# Antibody mutations against a cyclophilin-like domain

The target is a cyclophilin-like domain-containing protein from Erysipelotrichaceae.

Target sequence: MLLCGCAGTQNEMAEKGKEMKKEMELCINGEQSMVRWEENETVSGLMDMLDEEGPIDISMHLYGGFEQVGDLGRDLISSDKRITTSPGDIVLYQGNQIVVFFGSNTWEYTRLGTITDGSQQKLEADDVTISLKKRD

Starting antibody Fv, each chain numbered sequentially: VH: QVQLVQSGAEVKKPGASVKVSCKAFGYTFTDYYIHWVRQAPGQGLEWVGWINAGNGYTKYAQKFQGRVTMTRDTSISTAYMELSRLRSDDTAVYYCARLSSEPGKRAMDVWGQGTMVTVSS VL: DIQMTQSPSSVSASVGDRVTIACRASQDIYNNLNWYQQRPGKAPQLLIYAASNLQSGVPSRFSGSGSGTDFTLTINSLQPEDFATYYCQQFRGYPWTFGGGTKLEIK

Structure prediction before any mutation:
Amino acid sequence: MLLCGCAGTQNEMAEKGKEMKKEMELCINGEQSMVRWEENETVSGLMDMLDEEGPIDISMHLYGGFEQVGDLGRDLISSDKRITTSPGDIVLYQGNQIVVFFGSNTWEYTRLGTITDGSQQKLEADDVTISLKKRD
Amino acid sequence: QVQLVQSGAEVKKPGASVKVSCKAFGYTFTDYYIHWVRQAPGQGLEWVGWINAGNGYTKYAQKFQGRVTMTRDTSISTAYMELSRLRSDDTAVYYCARLSSEPGKRAMDVWGQGTMVTVSS
Amino acid sequence: DIQMTQSPSSVSASVGDRVTIACRASQDIYNNLNWYQQRPGKAPQLLIYAASNLQSGVPSRFSGSGSGTDFTLTINSLQPEDFATYYCQQFRGYPWTFGGGTKLEIK
């Protein structure tokens, strides 16, 4: 008796799991940033929002001299914890605002990801738009 | 109970340096930025810069670049501002102030009592 | 630099009066404006943050409004302790800048 499904099933599930884990892409003023995204319920909710609405653009504004803040336009499930952010950190504030840091702050946030290529320096500007989409 | 206490008044000659201290009480010092703001006699308020008490990073108004240094000592919850190559127009009360770490509130919510620095020949 | 222009530079008023103080930014600062009160011989104290929010412990006779470039501080029914100098301050961009101040004097 042959168990032909065991090895093939395991590989197919691994491949499907890989395909279902499409990453989000962040652009700052049209230029792609490299981001390490968190694996949490909030990021999953954001990916679902992108599935429903397609790519989104968010107009940001400088706030306090160390962050850019933009309204998502809807609430996401969040799990706020007291954290200290670093340059490049991407967080959700109050369930409905995306905050991207080029400085730091200590407050209640839900982590979404971290810019890893230093492109957060582009956030020190007046007219910033970020774009979020799922990779093709 | 939350408060900032500054060092006493200073009288200096032109060309000297001054270092003002600002000791924090009643809160977690390293969670906050400390700003420095000065006020010449009879004049308005002028922002000098800030230090992040947690990581020591600083930002200075361009006008003070090269003459001001802000530091802190986390073991005694104290921030410092040093201004060098003093001129008579540096005569002012120098305030330290805590910036609220609440994102909806980017405001200096606790102020020190001020330190008068007089620069005269 | 973002210039903050306050008007008037001084105002004389009586206890019980309503006073408005204007603050204009040289460019759009959204709601990134604070108001401070400075009594004679004292450090400034936070009064209003983010254009319209009262700091804890500030009486409800104070209110702030505006967005973009034009902001107003209103004091309803002046009290003797309200005679002070008032400063607006923007936190949109560096350097952070204050208005020139409005001195409120008793008539």
């Amino acid at each position: 008796m042959l168990l032909c499904g065991c090895a093939g099933t395991q590989n197919e599930m691994a491949e499907k799991g890989k395909e279902m884990k499409k990453e989000m892409e962040l652009c700052i003023n049209g230029e792609q940033s490299m981001v390490r995204w968190e694996e949490n319920e909030t990021v999953s909710g954001l990916m679902d929002m992108l599935d429903e609405e397609g790519p989104i653009d968010i107009s940001m504004h400088l706030y306090g001299g160390f962050e850019q803040v933009g309204d998502l336009g809807r609430d996401l499930i969040s799990s706020d914890k007291r954290i200290t952010t670093s340059p490049g950190d991407i967080v959700l504030y109050q369930g409905n605002q995306i905050v991207v840091f080029f400085g730091s702050n200590t407050w209640e946030y839900t982590r979404l990801g971290t810019i890893t290529d230093g492109s957060q320096q582009k956030l020190e500007a007046d007219d910033v738009t970020i774009s979020l989409k799922k990779r093709d | 109970q939350v408060q900032l206490v500054q060092s006493g008044a200073e009288v200096k000659k032109p060309g000297a340096s001054v270092k003002v201290s600002c000791k924090a009480f009643g809160y977690t010092f390293t969670d906050y930025y400390i700003h420095w703001v000065r006020q010449a006699p009879g004049q308005g308020l002028e922002w000098v810069g800030w230090i992040n008490a947690g990581n020591g990073y600083t930002k200075y108004a361009q006008k003070f670049q090269g003459r001001v240094t802000m530091t802190r000592d986390t073991s005694i919850s104290t921030a410092y501002m040093e201004l060098s190559r003093l001129r008579s127009d540096d005569t002012a009360v120098y305030y330290c102030a805590r910036l609220s770490s609440e994102p909806g509130k980017r405001a200096m919510d606790v102020w020190g009592q001020g330190t008068m620095v007089t620069v005269s020949s | 630099d973002i210039q903050m222009t306050q008007s008037p530079s001084s105002v004389s008023a009586s206890v019980g009066d309503r006073v408005t103080i204007a603050c204009r930014a040289s460019q759009d600062i959204y709601n990134n404006l604070n108001w401070y009160q400075q009594r004679p011989g004292k450090a400034p104290q936070l009064l209003i943050y983010a254009a319209s929010n009262l700091q804890s412990g500030v009486p409800s006779r104070f209110s702030g409004s505006g967005s973009g470039t034009d902001f107003t501080l209103t004091i309803n029914s002046l009290q003797p302790e309200d005679f002070a100098t008032y400063y607006c301050q923007q936190f949109r961009g560096y350097p952070w800048t204050f208005g020139g101040g409005t001195k409120l004097e008793i008539k």

All structures and binding outcomes here are computed predictions, not measurements.

## The heavy-chain loops

What happens with serine in place of heavy-chain Asn55 and proline in place of heavy-chain Ser101? Asn55 hydrogen-bonds to target Ser104, and Ser101 to target Asn105 and Thr106.

Predicted engagement barely changes, so the starting sequence remains the working design. Serine hardly reaches Ser104, while proline trades the Thr106 bond for packing against target Trp107. Gains and losses may cancel.

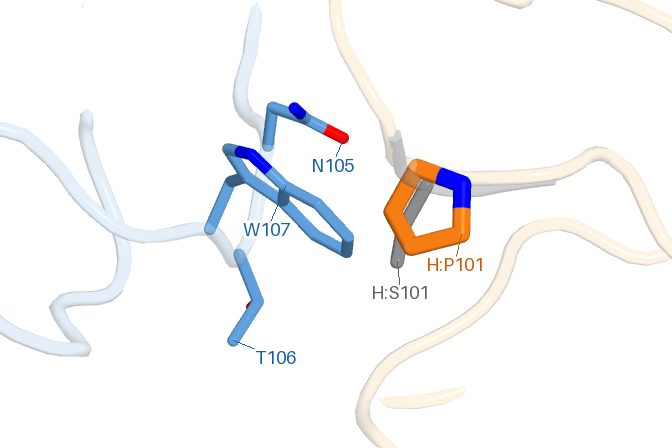
Proline (orange) in place of heavy-chain Ser101 (gray), with target Asn105, Thr106 and Trp107 (blue). Here and below, any dashes link polar atoms that lie close in one sampled model; the text goes by what most predictions agree on, which may be fewer bonds.

## Around target Leu62 and Asp126

Light-chain Phe91 rests against target Tyr63, Arg92 touches target Leu62 and salt-bridges to target Asp126, and Trp96 covers target Gly64. Do glutamate, isoleucine and leucine in their respective places improve complementarity?

No, predicted binding is about the same, and the variant is dropped. Isoleucine keeps only the Leu62 contact and leucine loses touch, but glutamate's hydrogen bond to the Gly64 backbone may compensate.

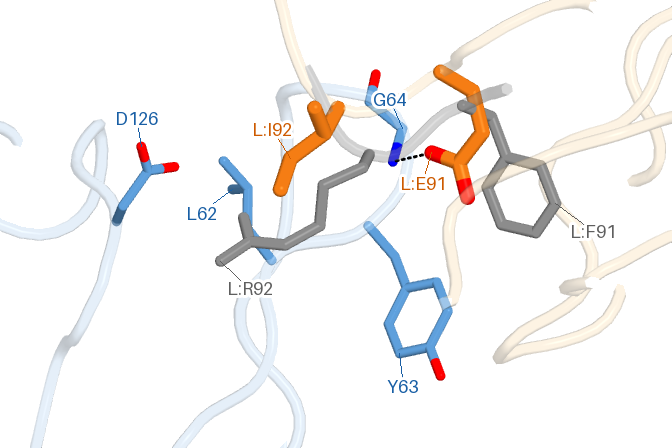
Glutamate and isoleucine in place of light-chain Phe91 and Arg92, with target Leu62, Tyr63, Gly64 and Asp126.

Does binding improve or worsen with glutamine in place of light-chain Asn32 and tyrosine in place of light-chain Arg92? Asn32 bonds to the target's Leu62 backbone and touches its Tyr63, while Arg92 meets its Leu62 and Asp126.

Predicted binding improves, making this the working design. The longer glutamine adds a bond to the target's Gly64 backbone, and tyrosine keeps Leu62 while hydrogen-bonding to Asp126. Either could explain the gain, and the salt bridge appears dispensable.

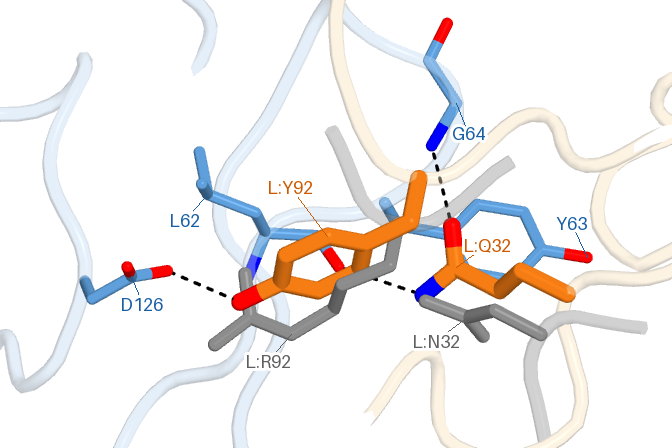
Glutamine and tyrosine in place of light-chain Asn32 and Arg92, with target Leu62, Gly64 and Asp126.

Is the binder less effective with tyrosine in place of heavy-chain Trp50 and aspartate in place of light-chain Tyr92? Trp50 lies against target Phe66, and Tyr92 contacts target Leu62 and Asp126.

Yes, it is predicted to be less effective, and neither mutation stays. Both packing contacts disappear, and aspartate puts a negative charge beside Asp126. Repulsion probably compounds the lost packing.

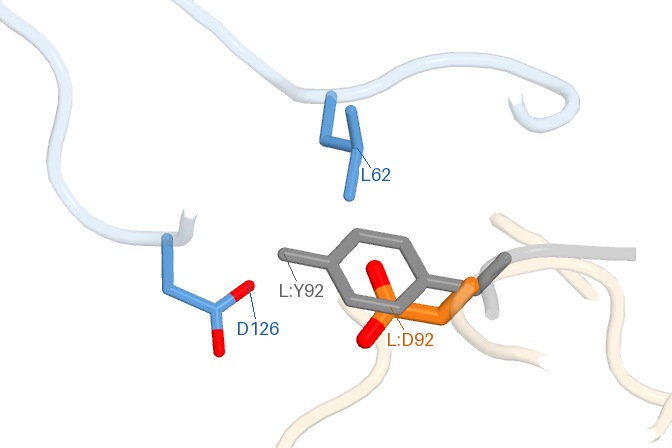
Aspartate in place of light-chain Tyr92, with target Leu62 and Asp126.

## The target's aromatic patch

Can I order methionine in place of heavy-chain Glu102 and leucine in place of heavy-chain Pro103 without losing binding? Both original residues touch target Trp107, and Pro103 also meets target Tyr93 and Tyr109.

No, predicted binding drops sharply, so the working design stands. Methionine keeps Trp107, but leucine lies against target Tyr63 and Tyr93, leaving both Trp107 and Tyr109. That double loss may matter, though methionine could share responsibility.

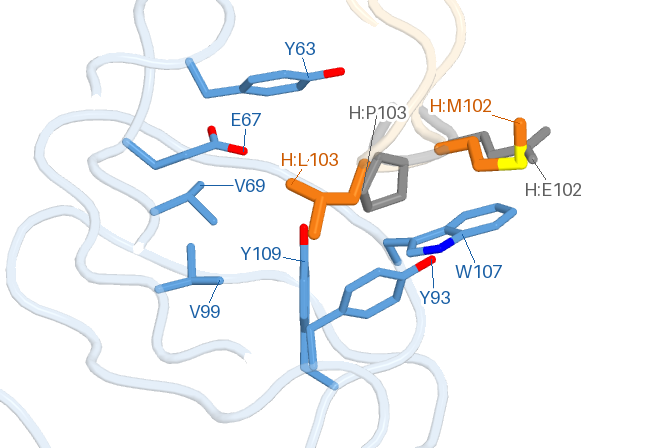
Methionine and leucine in place of heavy-chain Glu102 and Pro103, with target Tyr63, Tyr93, Trp107 and Tyr109.

Do phenylalanine in place of heavy-chain Tyr33 and tryptophan in place of heavy-chain Pro103 weaken binding? Tyr33 touches target Phe66 and Ser104, bonding to the latter's backbone, and Pro103 sits among target Tyr93, Trp107 and Tyr109.

Yes, predicted binding is far weaker, and the variant is discarded. The complex cannot be modelled reliably, so its contacts are unknown. Tryptophan may simply be too bulky here.

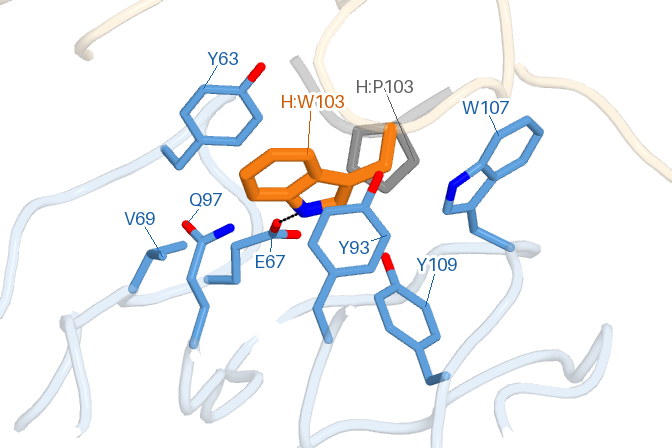
Tryptophan in place of heavy-chain Pro103, with target Tyr93, Trp107 and Tyr109.

What follows from tryptophan in place of heavy-chain Gly104 and serine in place of heavy-chain Arg106? Glycine's backbone bonds to target Tyr63, while arginine spans target Tyr63, Gly64 and Phe66 and salt-bridges to target Glu67.

Engagement is predicted to weaken, and neither mutation is kept. Tryptophan adds packing with target Tyr63, Val69 and Gln97, but serine only grazes Tyr63 and Gly64. Serine's poor reach or the loss of glycine's flexibility may outweigh that packing.

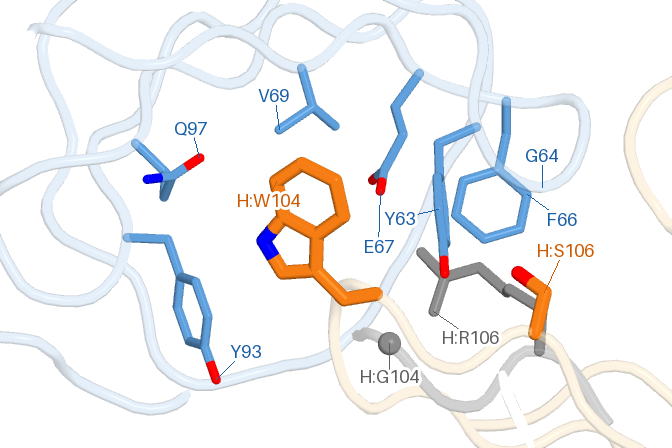
Tryptophan and serine in place of heavy-chain Gly104 and Arg106, with target Tyr63, Glu67, Val69 and Gln97.

## Around target Ser104

Do asparagine in place of heavy-chain Tyr33 and proline in place of heavy-chain Ser101 improve the fit? Tyr33 contacts target Phe66 and Ser104, and Ser101 bonds to target Asn105 and Thr106.

Yes, predicted binding improves, and both join the working design. Asparagine keeps the Ser104 backbone bond, proline meets target Trp107, and heavy-chain Trp50 and Asn52 settle against Ser104. Since proline appeared earlier in a neutral pair, the smaller asparagine may be what lets its neighbours approach, though neither is tested alone.

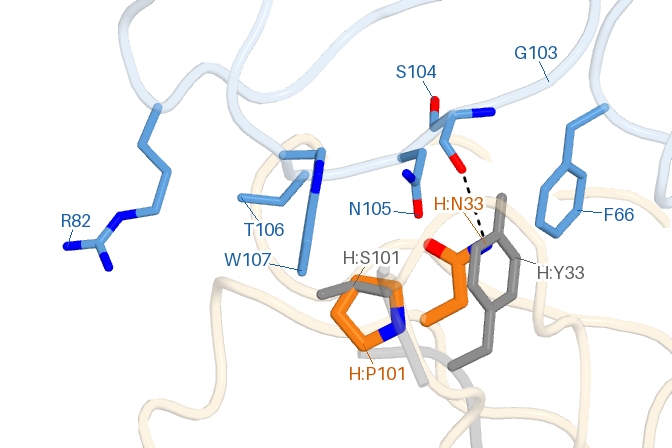
Asparagine and proline in place of heavy-chain Tyr33 and Ser101, with target Phe66, Ser104 and Trp107.

Is binding better or worse with methionine in place of heavy-chain Asn52 and glutamine in place of heavy-chain Lys105? Asn52 rests against target Ser104, and Lys105's backbone bonds to target Tyr63.

It is predicted to be much worse, so both are rejected. The new residues make only glancing contact, and heavy-chain Asn55 loses its bond to target Ser86. Methionine may disturb this polar patch, although glutamine could also contribute.

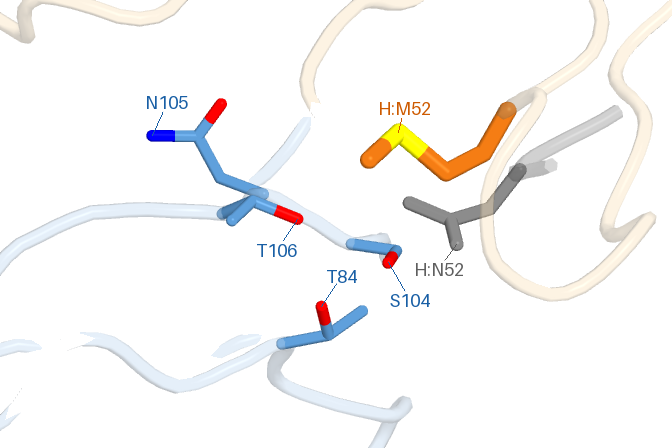
Methionine in place of heavy-chain Asn52, with target Thr84, Ser104 and Thr106.

## The target's glycine loop and nearby rings

Does the binder become less effective with glycine in place of heavy-chain Ala107, histidine in place of light-chain Gln55 and serine in place of light-chain Tyr94? Only Tyr94 makes steady contact, with target Gly65 and Phe66.

No, it is predicted to be more effective, and all three carry forward. Serine just brushes Gly65, while light-chain Trp96 gains a bond to the target's Gly64 backbone. Several other contacts vanish, so the contacts do not clearly explain the gain.

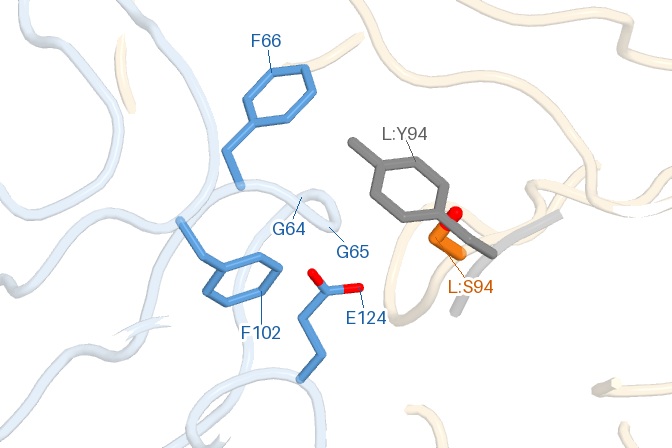
Serine in place of light-chain Tyr94, with target Gly64, Gly65 and Phe66.

Can I safely order threonine in place of heavy-chain Pro101 and tyrosine in place of light-chain Phe91? Pro101 contacts target Asn105 and Trp107, and Phe91 touches target Tyr63 and shares backbone bonds with target Gly64 and Gly65.

Yes, binding is expected to hold steady, though the working design stays unchanged. Threonine exchanges Trp107 for packing and a hydrogen bond with target Thr106, perhaps offsetting losses at tyrosine, which retains only the Gly65 bond.

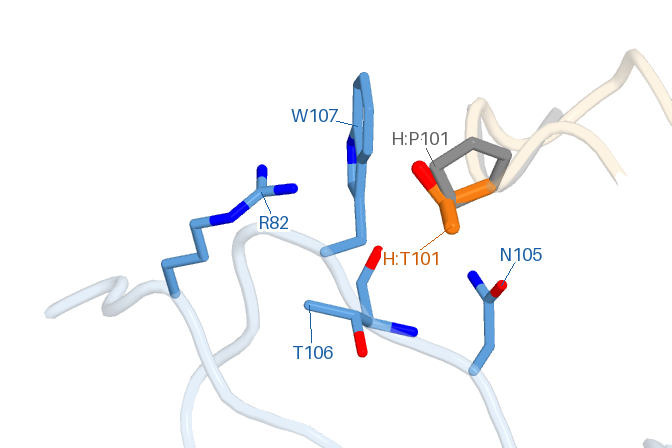
Threonine in place of heavy-chain Pro101, with target Asn105, Thr106 and Trp107.

Heavy-chain Lys59 salt-bridges to target Glu124, heavy-chain Pro103 touches target Tyr93 and Trp107, and light-chain Trp96 contacts target Gly64 and Phe66. Do serine, methionine and leucine in their respective places weaken binding?

No, predicted binding looks unaffected, and the variant is set aside. The salt bridge and most of tryptophan's contact disappear, but flexible methionine reaches target Tyr63, Val69, Tyr93 and Tyr109, possibly making up the difference.

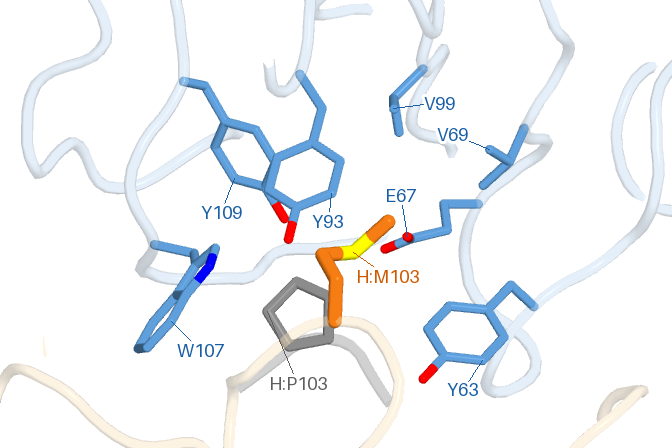
Methionine in place of heavy-chain Pro103, with target Tyr63, Val69, Tyr93 and Tyr109.

## The target's serine and threonine patch

What is the consequence of tyrosine in place of heavy-chain Asn33 and alanines in place of heavy-chain Asn55 and Pro101? Asn33 bonds to target Ser104, Asn55 engages target Thr84, Thr85, Ser86 and Ser104, and Pro101 contacts target Asn105 and Trp107.

Predicted engagement is far weaker, and none is adopted. Tyrosine regains target Phe66, but Ala55 makes no steady contact, Ala101 loses Trp107, and heavy-chain Trp50 and Asn52 leave Ser104. Losing this polar network and packing together probably explains the drop.

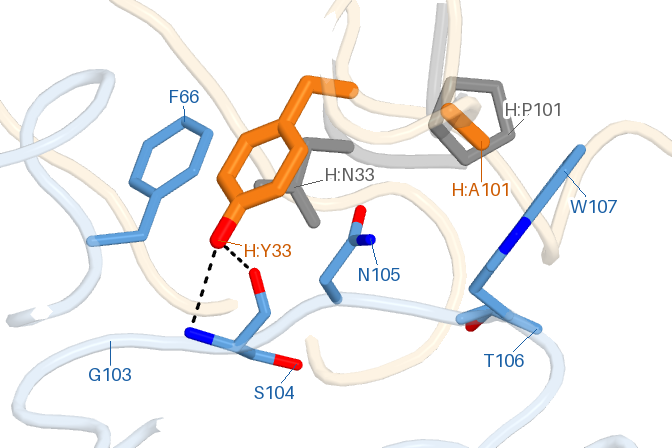
Tyrosine and alanine in place of heavy-chain Asn33 and Pro101, with target Phe66, Ser104 and Trp107.

Does complementarity improve with methionine in place of heavy-chain Asn52 and serine in place of heavy-chain Asn55? Both asparagines contact target Ser104, and Asn55 also reaches target Thr84, Thr85 and Ser86.

No, predicted binding worsens, so the asparagines stay. Methionine lies against Thr84 and Ser104, while serine bonds only to Ser104. Methionine may fit poorly, or serine may cost more now that Asn55 has more bonds to lose.

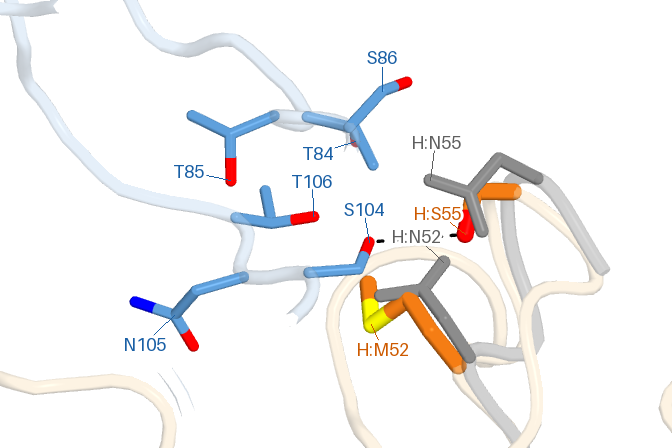
Methionine and serine in place of heavy-chain Asn52 and Asn55, with target Thr84, Ser86 and Ser104.

## Around target Tyr63

Do asparagine in place of heavy-chain Arg106 and arginine in place of light-chain Tyr30 improve or worsen binding? Arg106 contacts target Tyr63, Phe66 and Glu67, while Tyr30 has no steady partner.

Neither: the pair is predicted to be neutral and is not retained. Asparagine touches and hydrogen-bonds to Tyr63, and the new arginine meets target His61, perhaps offsetting the lost Glu67 salt bridge.

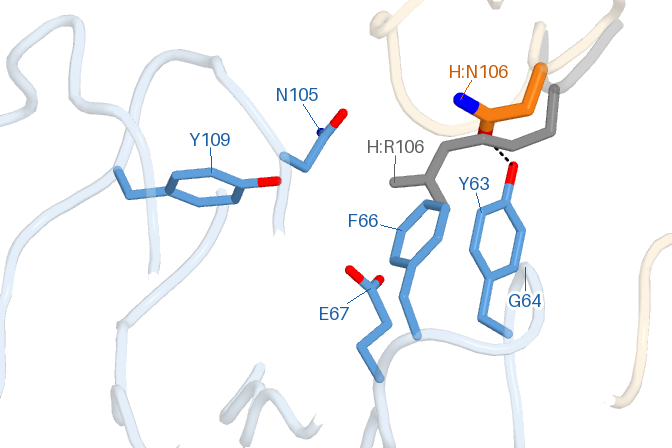
Asparagine in place of heavy-chain Arg106, with target Tyr63, Phe66 and Glu67.

## The whole interface

The best design, predicted to bind far better than the start, carries heavy-chain Asn33, Pro101 and Gly107 and light-chain Gln32, His55, Tyr92 and Ser94.

Its sequence: VH: QVQLVQSGAEVKKPGASVKVSCKAFGYTFTDYNIHWVRQAPGQGLEWVGWINAGNGYTKYAQKFQGRVTMTRDTSISTAYMELSRLRSDDTAVYYCARLSPEPGKRGMDVWGQGTMVTVSS VL: DIQMTQSPSSVSASVGDRVTIACRASQDIYNQLNWYQQRPGKAPQLLIYAASNLHSGVPSRFSGSGSGTDFTLTINSLQPEDFATYYCQQFYGSPWTFGGGTKLEIK

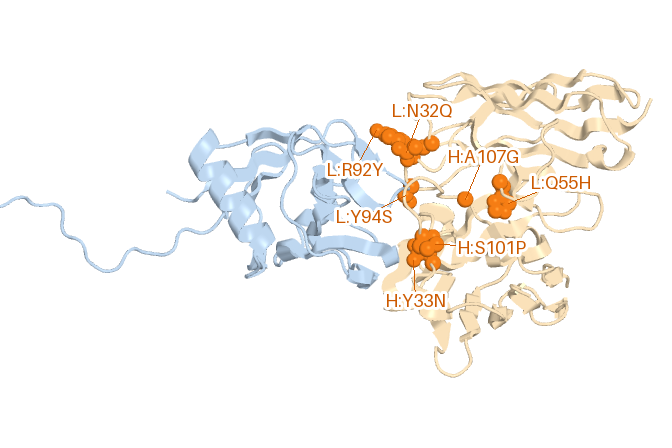
The final complex, with the target pale blue, the binder pale orange and mutated side chains as orange spheres.

The predictions favor compact polar side chains around target Ser104 and Ser86: asparagines at heavy-chain 33, 52 and 55, backed by heavy-chain Trp50. Against target Trp107 and Tyr93 they favor prolines at heavy-chain 101 and 103, though threonine and methionine, respectively, appear in neutral variants. Heavy-chain 106 seems to need contact with target Tyr63 more than a positive charge. Light-chain Gln32 suits the target's backbone at Leu62 and Gly64, and light-chain Tyr92 offers both packing and a hydrogen bond at target Asp126.

The predictions disfavor variants with aspartate facing target Asp126, leucine or tryptophan at heavy-chain 103, methionine at heavy-chain 52, or heavy-chain Trp104 with Ser106. Because every variant combines mutations, each single-position preference remains an inference.